A nanobody against excinuclease ABC subunit C from Roseivirga

The surface that this nanobody covers is made of a strand, the loop that follows it, and nearby helices and loops, most of them toward the target's C-terminus. It mixes acidic side chains with hydrophobic ones. The target is excinuclease ABC subunit C from Roseivirga, possibly a single domain of the protein. All structures and effects on binding described here come from a prediction model, and none from a laboratory test.

Target sequence: MAYGGSVYILTNKNKTTLYTGVTSDLGARLRQHRNKAFPNSFTARYNLTVLVYMEHFSSIEEAIQREKAIKAKTRANKEKLIDSVNPNWDDLANEVLNW

Starting nanobody: QVQLVESGGGLVQPGGSLRLSCAASGSDYITLSSGWYRQAPGKQRELVAHITSGGRTNYADSVKGRFTISRDNAKNTVYLQMNSLKPEDTAVYYCNERVLQRVPGTSRYVLVPPSWGQGTQVTVSS

Folding the sequences together gives this model.
Amino acid sequence: MAYGGSVYILTNKNKTTLYTGVTSDLGARLRQHRNKAFPNSFTARYNLTVLVYMEHFSSIEEAIQREKAIKAKTRANKEKLIDSVNPNWDDLANEVLNW
Amino acid sequence: QVQLVESGGGLVQPGGSLRLSCAASGSDYITLSSGWYRQAPGKQRELVAHITSGGRTNYADSVKGRFTISRDNAKNTVYLQMNSLKPEDTAVYYCNERVLQRVPGTSRYVLVPPSWGQGTQVTVSS
């Protein structure tokens, strides 16, 4: 696992709902989302398991600041961010689950 | 930026073997995954084999048991060992990598569009 922190965006299978999060361990966090470790959470209620975007930072504090910036974006601007690097909205989760 | 060069293609008889190589060069990136894709004339590019940086592999059903993907991290090279080749394996084979690229002057690594090589032709004569 890479040291520091990651900012990520999840969506559901239909790509109608976006969730922005931050974590020090993206692989573990994605397993928690998929296993619905927190069944009353927003991500569990809306089945947000598809990873469509990520950034990584050498410090968790930088990742937290970036998370706040991304959360403040409109839906359209979050889509532009995703589209710039993942235009097909491929699920990136399998690439990071054992990272 | 990551640059990829494929090699090892050629003409082989059915039942034969080939080993493709994908050499990566560049700096200041973290590899998430690598893959081999193929494109036959008139068809869409399709996934053949995929390997994550942690070593987890996945294969198209049509190649399972015949093809093996592997990575030599010391050489920044991804291989595709192709055994028991069939005429339907004839295609241009492309490698790609999904990476996090460092933003210069920062500690920030961001996704970039996947890097692709130029391709290597594999022809299985029938």

Residues are numbered sequentially along each chain, without an antibody numbering scheme. In the starting design, CDR1 residues I30 and L32 rest on target W99, and binder S33 hydrogen bonds to target E95. CDR3 supplies the remaining contacts: binder R98 reaches target V85 and E95, binder L100 lies on target M54 and W99, and binder residues 107 to 111 run along the target's strand. Each candidate carries mutations in the nanobody and is compared with the reference, the best design up to that point.

The first candidate combines L100R and R108M, both in CDR3, and is predicted to weaken binding greatly. In the reference, L100 has hydrophobic partners in target M54 and W99, while R108 forms a salt bridge with target E55 and lies against F57. The candidate has no reliable pose, so its contacts cannot be read. Putting a charge on a hydrophobic patch and removing an ion pair are both plausible costs.

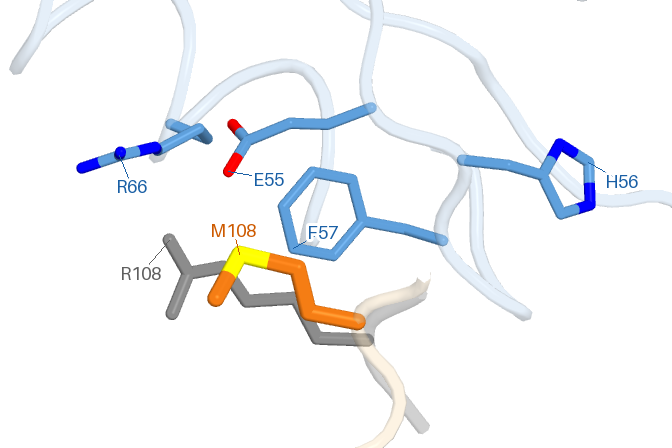
The R108M site with target E55, H56, F57 and R66, showing the old side chain in gray, the new one in orange and target residues in blue. Only one of the repeated predictions is pictured each time, with dashes for its possible hydrogen bonds; some don't hold up in repeat predictions, and the text doesn't count them.

R56Q, in CDR2, outperforms the reference in silico. Arginine here only grazes target N94 and N98, and the shorter, neutral glutamine does the same, so the contacts do not explain the gain. The mutation is carried forward.

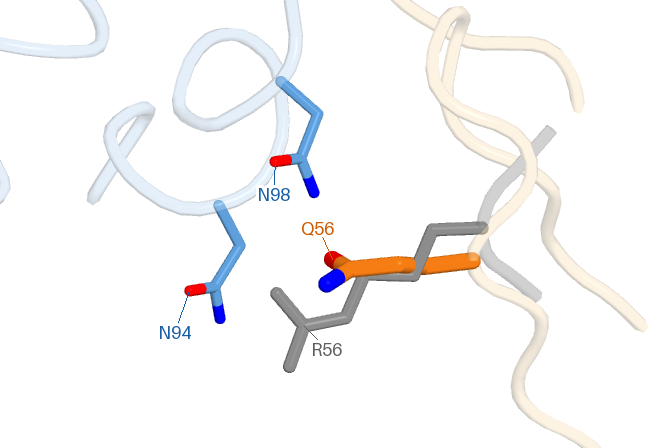
R56Q beside target N94 and N98.

Pairing L32H in CDR1 with L100W in CDR3 gives a candidate that underperforms by a wide margin in silico. The two leucines share target W99, with L32 also touching target V96 and L100 touching target M54. With both replaced, no dependable pose emerges. Histidine is more polar than leucine and tryptophan much bulkier, so either could disturb this small hydrophobic cluster.

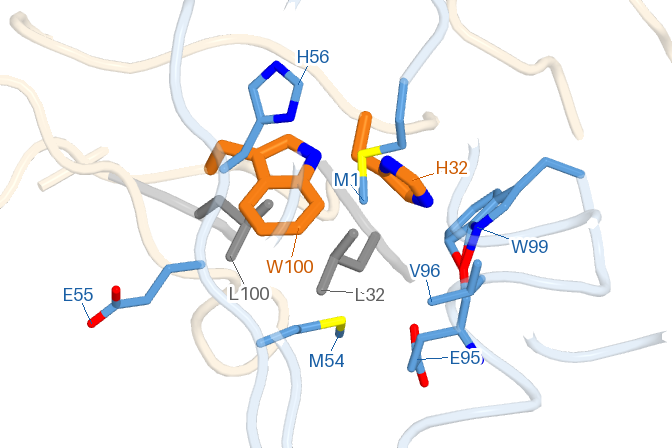
L32H and L100W with target residues including M54, E95, V96 and W99.

L32I together with V112D, in CDR3, is predicted to weaken binding. Isoleucine keeps the contact with target V96 but trades W99 for E95, and aspartate gives up the faint touch that valine had on target V85. Elsewhere, binder G54 gains a backbone hydrogen bond to target N98. However, binder R98 loses its salt bridge to target E95 and its packing on L92, and binder S107 loses a backbone hydrogen bond to target S58. These losses may outweigh the gain, though neither mutation can be singled out.

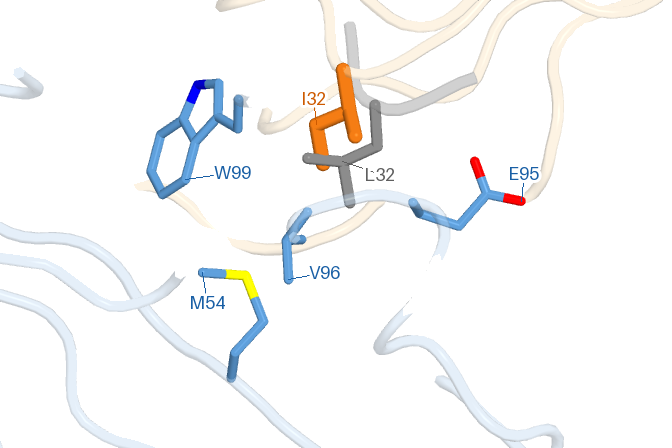
L32I with target M54, E95, V96 and W99.

The CDR3 mutation P113R is predicted to strengthen binding. Proline makes no lasting contact with the target, whereas arginine hydrogen bonds to the backbone of target S84 and lies across V85 and P87. These residues sit where a helix ends, a place where exposed carbonyl groups often welcome a positive hydrogen bond donor. That, with the added packing, probably accounts for the gain, and R113 joins the reference.

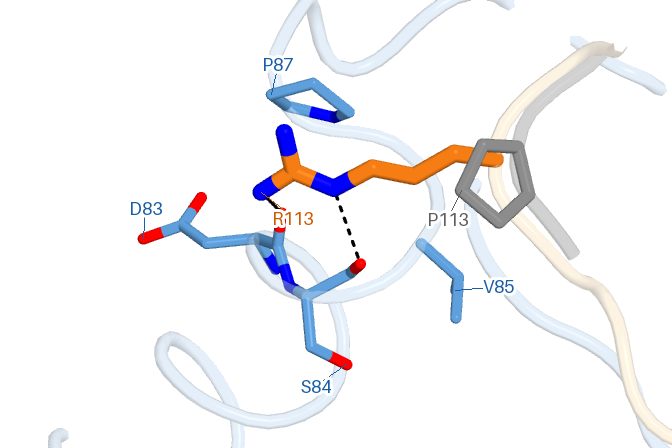
P113R with target D83, S84, V85 and P87.

With Y109H and P114E, both in CDR3, the next candidate outperforms the reference in silico. Histidine keeps the main-chain hydrogen bond to target H56 but lacks tyrosine's packing against it. Glutamate replaces a proline that had no stable contact and brings a negative charge near target D90, while binder L111 loses its packing on target M54. None of this explains an improvement, although it suggests that the tyrosine ring is dispensable. Both mutations are kept.

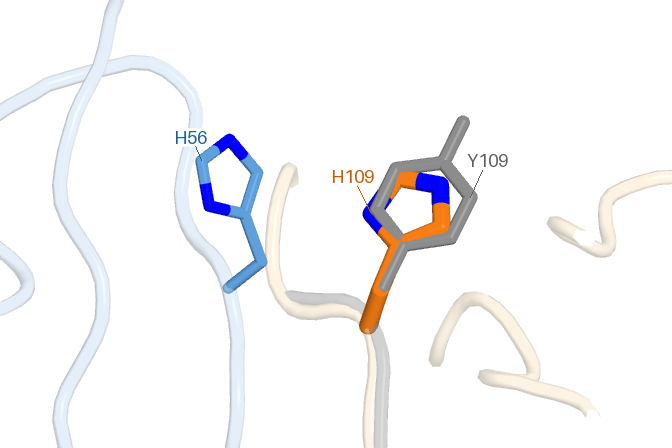
Y109H beside target H56.

L111Y, also in CDR3, is predicted to weaken binding sharply. Leucine fits against target V85 and L92 while its main chain hydrogen bonds to that of target M54. Tyrosine still touches V85 and L92 and adds target N86, but the main-chain bond disappears. Binder H50 and T52 also leave target E95, and binder R98 leaves L92. New packing by binder Q56, R98 and R108 does not appear to compensate. The ring is probably too large to sit here without shifting the loop.

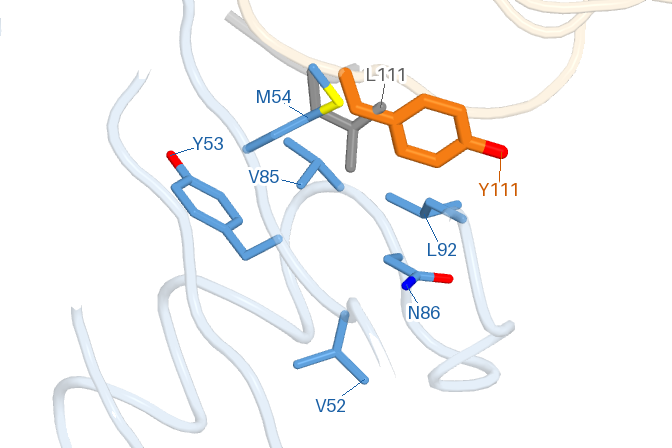
L111Y with target V52, Y53, M54, V85, N86 and L92.

L111G, at the same position, underperforms heavily in silico. Without a side chain, the residue only brushes target M54 and V85, and the main-chain bond is again lost. Binder V112 picks up target L92, but binder R98 loses both that contact and its salt bridge to target D90, and binder H50 leaves target E95. Taken with the tyrosine result, this suggests that a side chain of leucine's size holds the backbone in place against the target's strand.

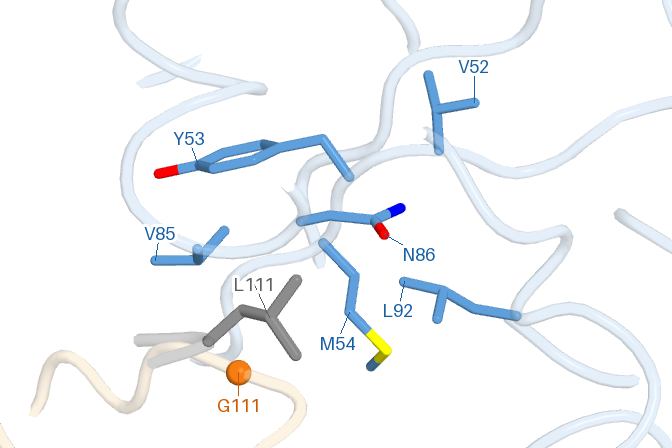
L111G with target V52, Y53, M54, V85, N86 and L92.

A large predicted loss of binding follows from combining L100R with L111I. Both original leucines contact target M54, L100 through its side chain and L111 through its backbone, and the candidate cannot be placed on the target with confidence. L100R has now appeared in two such candidates, which casts suspicion on a charge beside target M54 and W99. Isoleucine branches closer to the backbone than leucine and may also fit poorly, but the two effects cannot be separated.

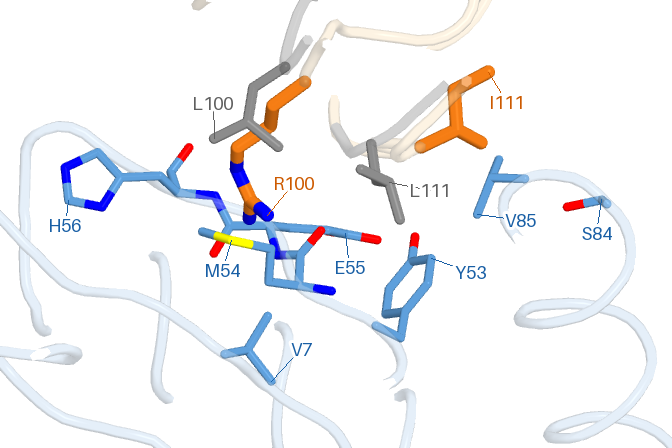
L100R and L111I, laid onto the earlier design's pose, with target residues including Y53, M54, E55, H56 and V85.

The CDR3 pair R102Q and V112Q is predicted to strengthen binding. Position 102 has no persistent target contact with either side chain, and position 112 only skims target V85 before and after. The visible difference is next door, where binder L111 regains its packing on target M54. A better-seated loop may be the reason, though the credit cannot be assigned to either mutation. Both pass into the reference.

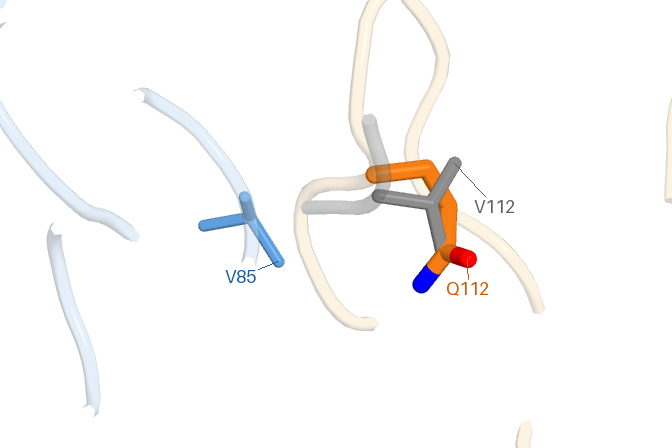
V112Q beside target V85.

Q112G underperforms this new reference in silico. Glycine, like glutamine, makes only marginal contact with target V85, so the contacts offer no explanation. One possibility is that glycine's flexibility loosens the backbone between binder L111 and R113.

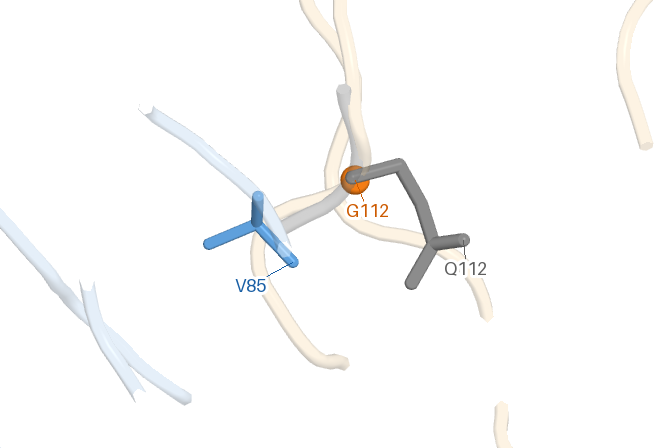
Q112G beside target V85.

Q112L is predicted to weaken binding considerably. Leucine gains no real packing on target V85, despite being hydrophobic, and the neighbouring binder L111 loses its main-chain hydrogen bond to target M54. Position 112 therefore seems to act through the shape of the loop more than through any contact of its own.

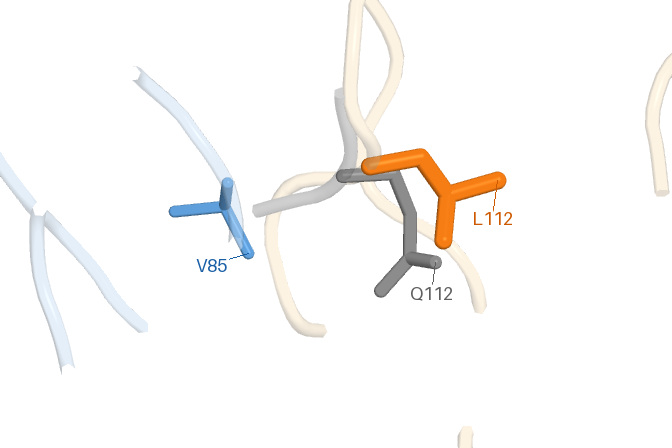
Q112L beside target V85.

The candidate carrying L32T in CDR1 and R98Q in CDR3 falls far below the reference in silico. In the reference, L32 covers target V96 and W99, while R98 forms salt bridges with target D90 and E95 and rests on L92. Threonine offers less hydrophobic surface, and neutral glutamine cannot form an ion pair. No trustworthy pose is found, and either change could be responsible.

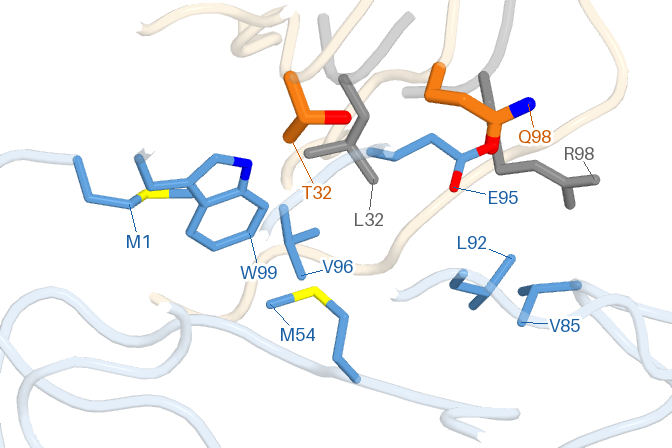
R98Q and L32T with target residues including M54, L92, E95, V96 and W99.

R108L on its own is predicted to weaken binding severely. Leucine preserves the packing on target F57 and removes a positive charge from the vicinity of target R66, but it gives up the salt bridge to target E55. Further along the loop, binder V110 leaves E55, and binder L111 loses both its packing and its backbone bond with target M54. The salt bridge appears to hold this stretch of CDR3 against the strand, and to be worth more than any repulsion from R66 costs.

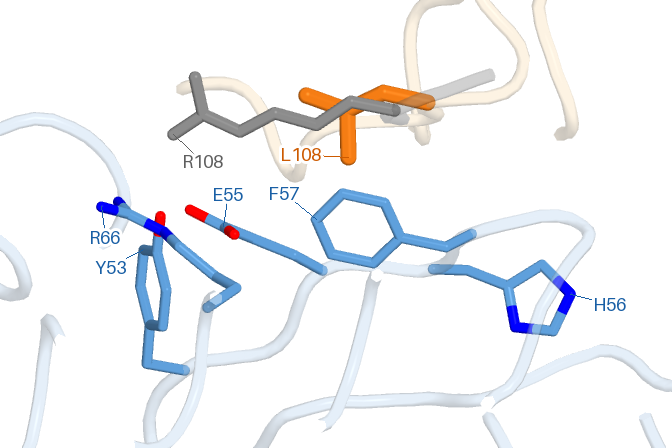
R108L with target Y53, E55, H56, F57 and R66.

S107D, one residue earlier in CDR3, underperforms in silico. Serine hydrogen bonds to target S58 and E62. Aspartate keeps the bonds to S58 and adds packing on target F57 and a bond to the backbone of target S59, but it replaces the bond to E62 with a close approach of two negative charges. That repulsion probably outweighs the extra contacts.

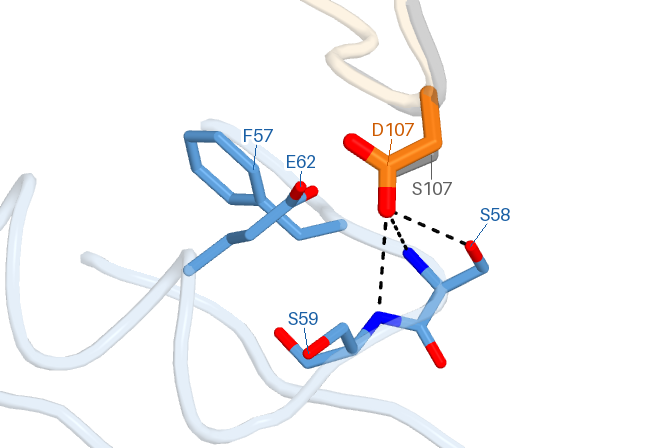
S107D with target F57, S58, S59 and E62.

For I30L in CDR1 combined with R108Y, the prediction is much weaker binding. Leucine at position 30 scarcely reaches target W99, on which isoleucine rested. Tyrosine at 108 retains target F57 but has no salt bridge to E55. Binder S107 also loses its bond to the backbone of target S58, and binder L111 its packing on target M54. The result resembles that of R108L, although I30L may contribute.

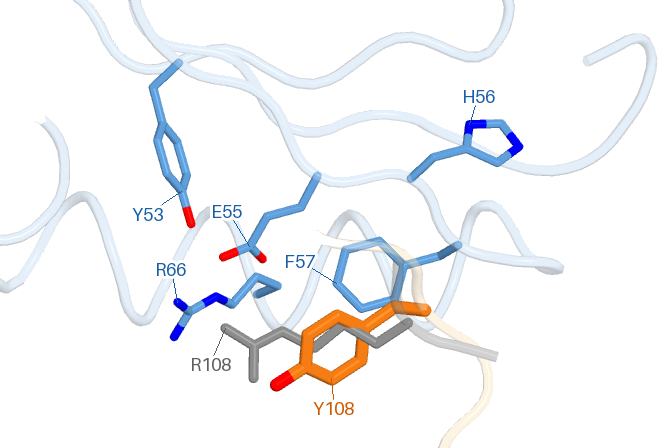
R108Y with target Y53, E55, H56, F57 and R66.

The best design overall carries R56Q, R102Q, Y109H, V112Q, P113R and P114E. It far outperforms the starting nanobody in silico, and its interface is predicted with confidence.

Final nanobody: QVQLVESGGGLVQPGGSLRLSCAASGSDYITLSSGWYRQAPGKQRELVAHITSGGQTNYADSVKGRFTISRDNAKNTVYLQMNSLKPEDTAVYYCNERVLQQVPGTSRHVLQRESWGQGTQVTVSS

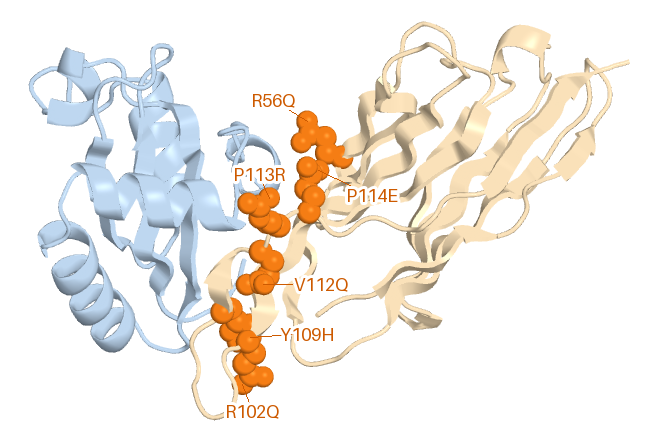
The final complex, with the target in pale blue, the nanobody in pale orange and the side chains that differ from the start as orange spheres.

Against this target, the predictions favor a CDR3 that lies along the strand, with binder positions 109 and 111 making backbone hydrogen bonds to target H56 and M54. Position 111 does best with leucine, packed among target Y53, M54, V85 and L92, and poorly with tyrosine or glycine. Arginine is preferred at 108, to pair with target E55, and at 113, to reach the backbone of target D83 and S84. Position 107 suits serine, a small hydrogen bond donor, better than an acid facing target E62. Glutamine at 112 is favored over glycine or leucine, even though it hardly touches the target.

Beside the strand, the favored design surrounds target W99 with the aliphatic side chains of binder I30, L32 and L100. Binder R98 pairs with target D90 and E95, and binder S33, H50 and T52 also meet E95. The evidence for keeping positions 30, 32, 98 and 100 is less direct, since each is changed only alongside another mutation, but every such candidate underperforms in silico. The predictions argue against putting charge or bulk into that hydrophobic cluster, removing the arginines that face the target's acidic residues, and making any change that draws CDR3 away from the strand.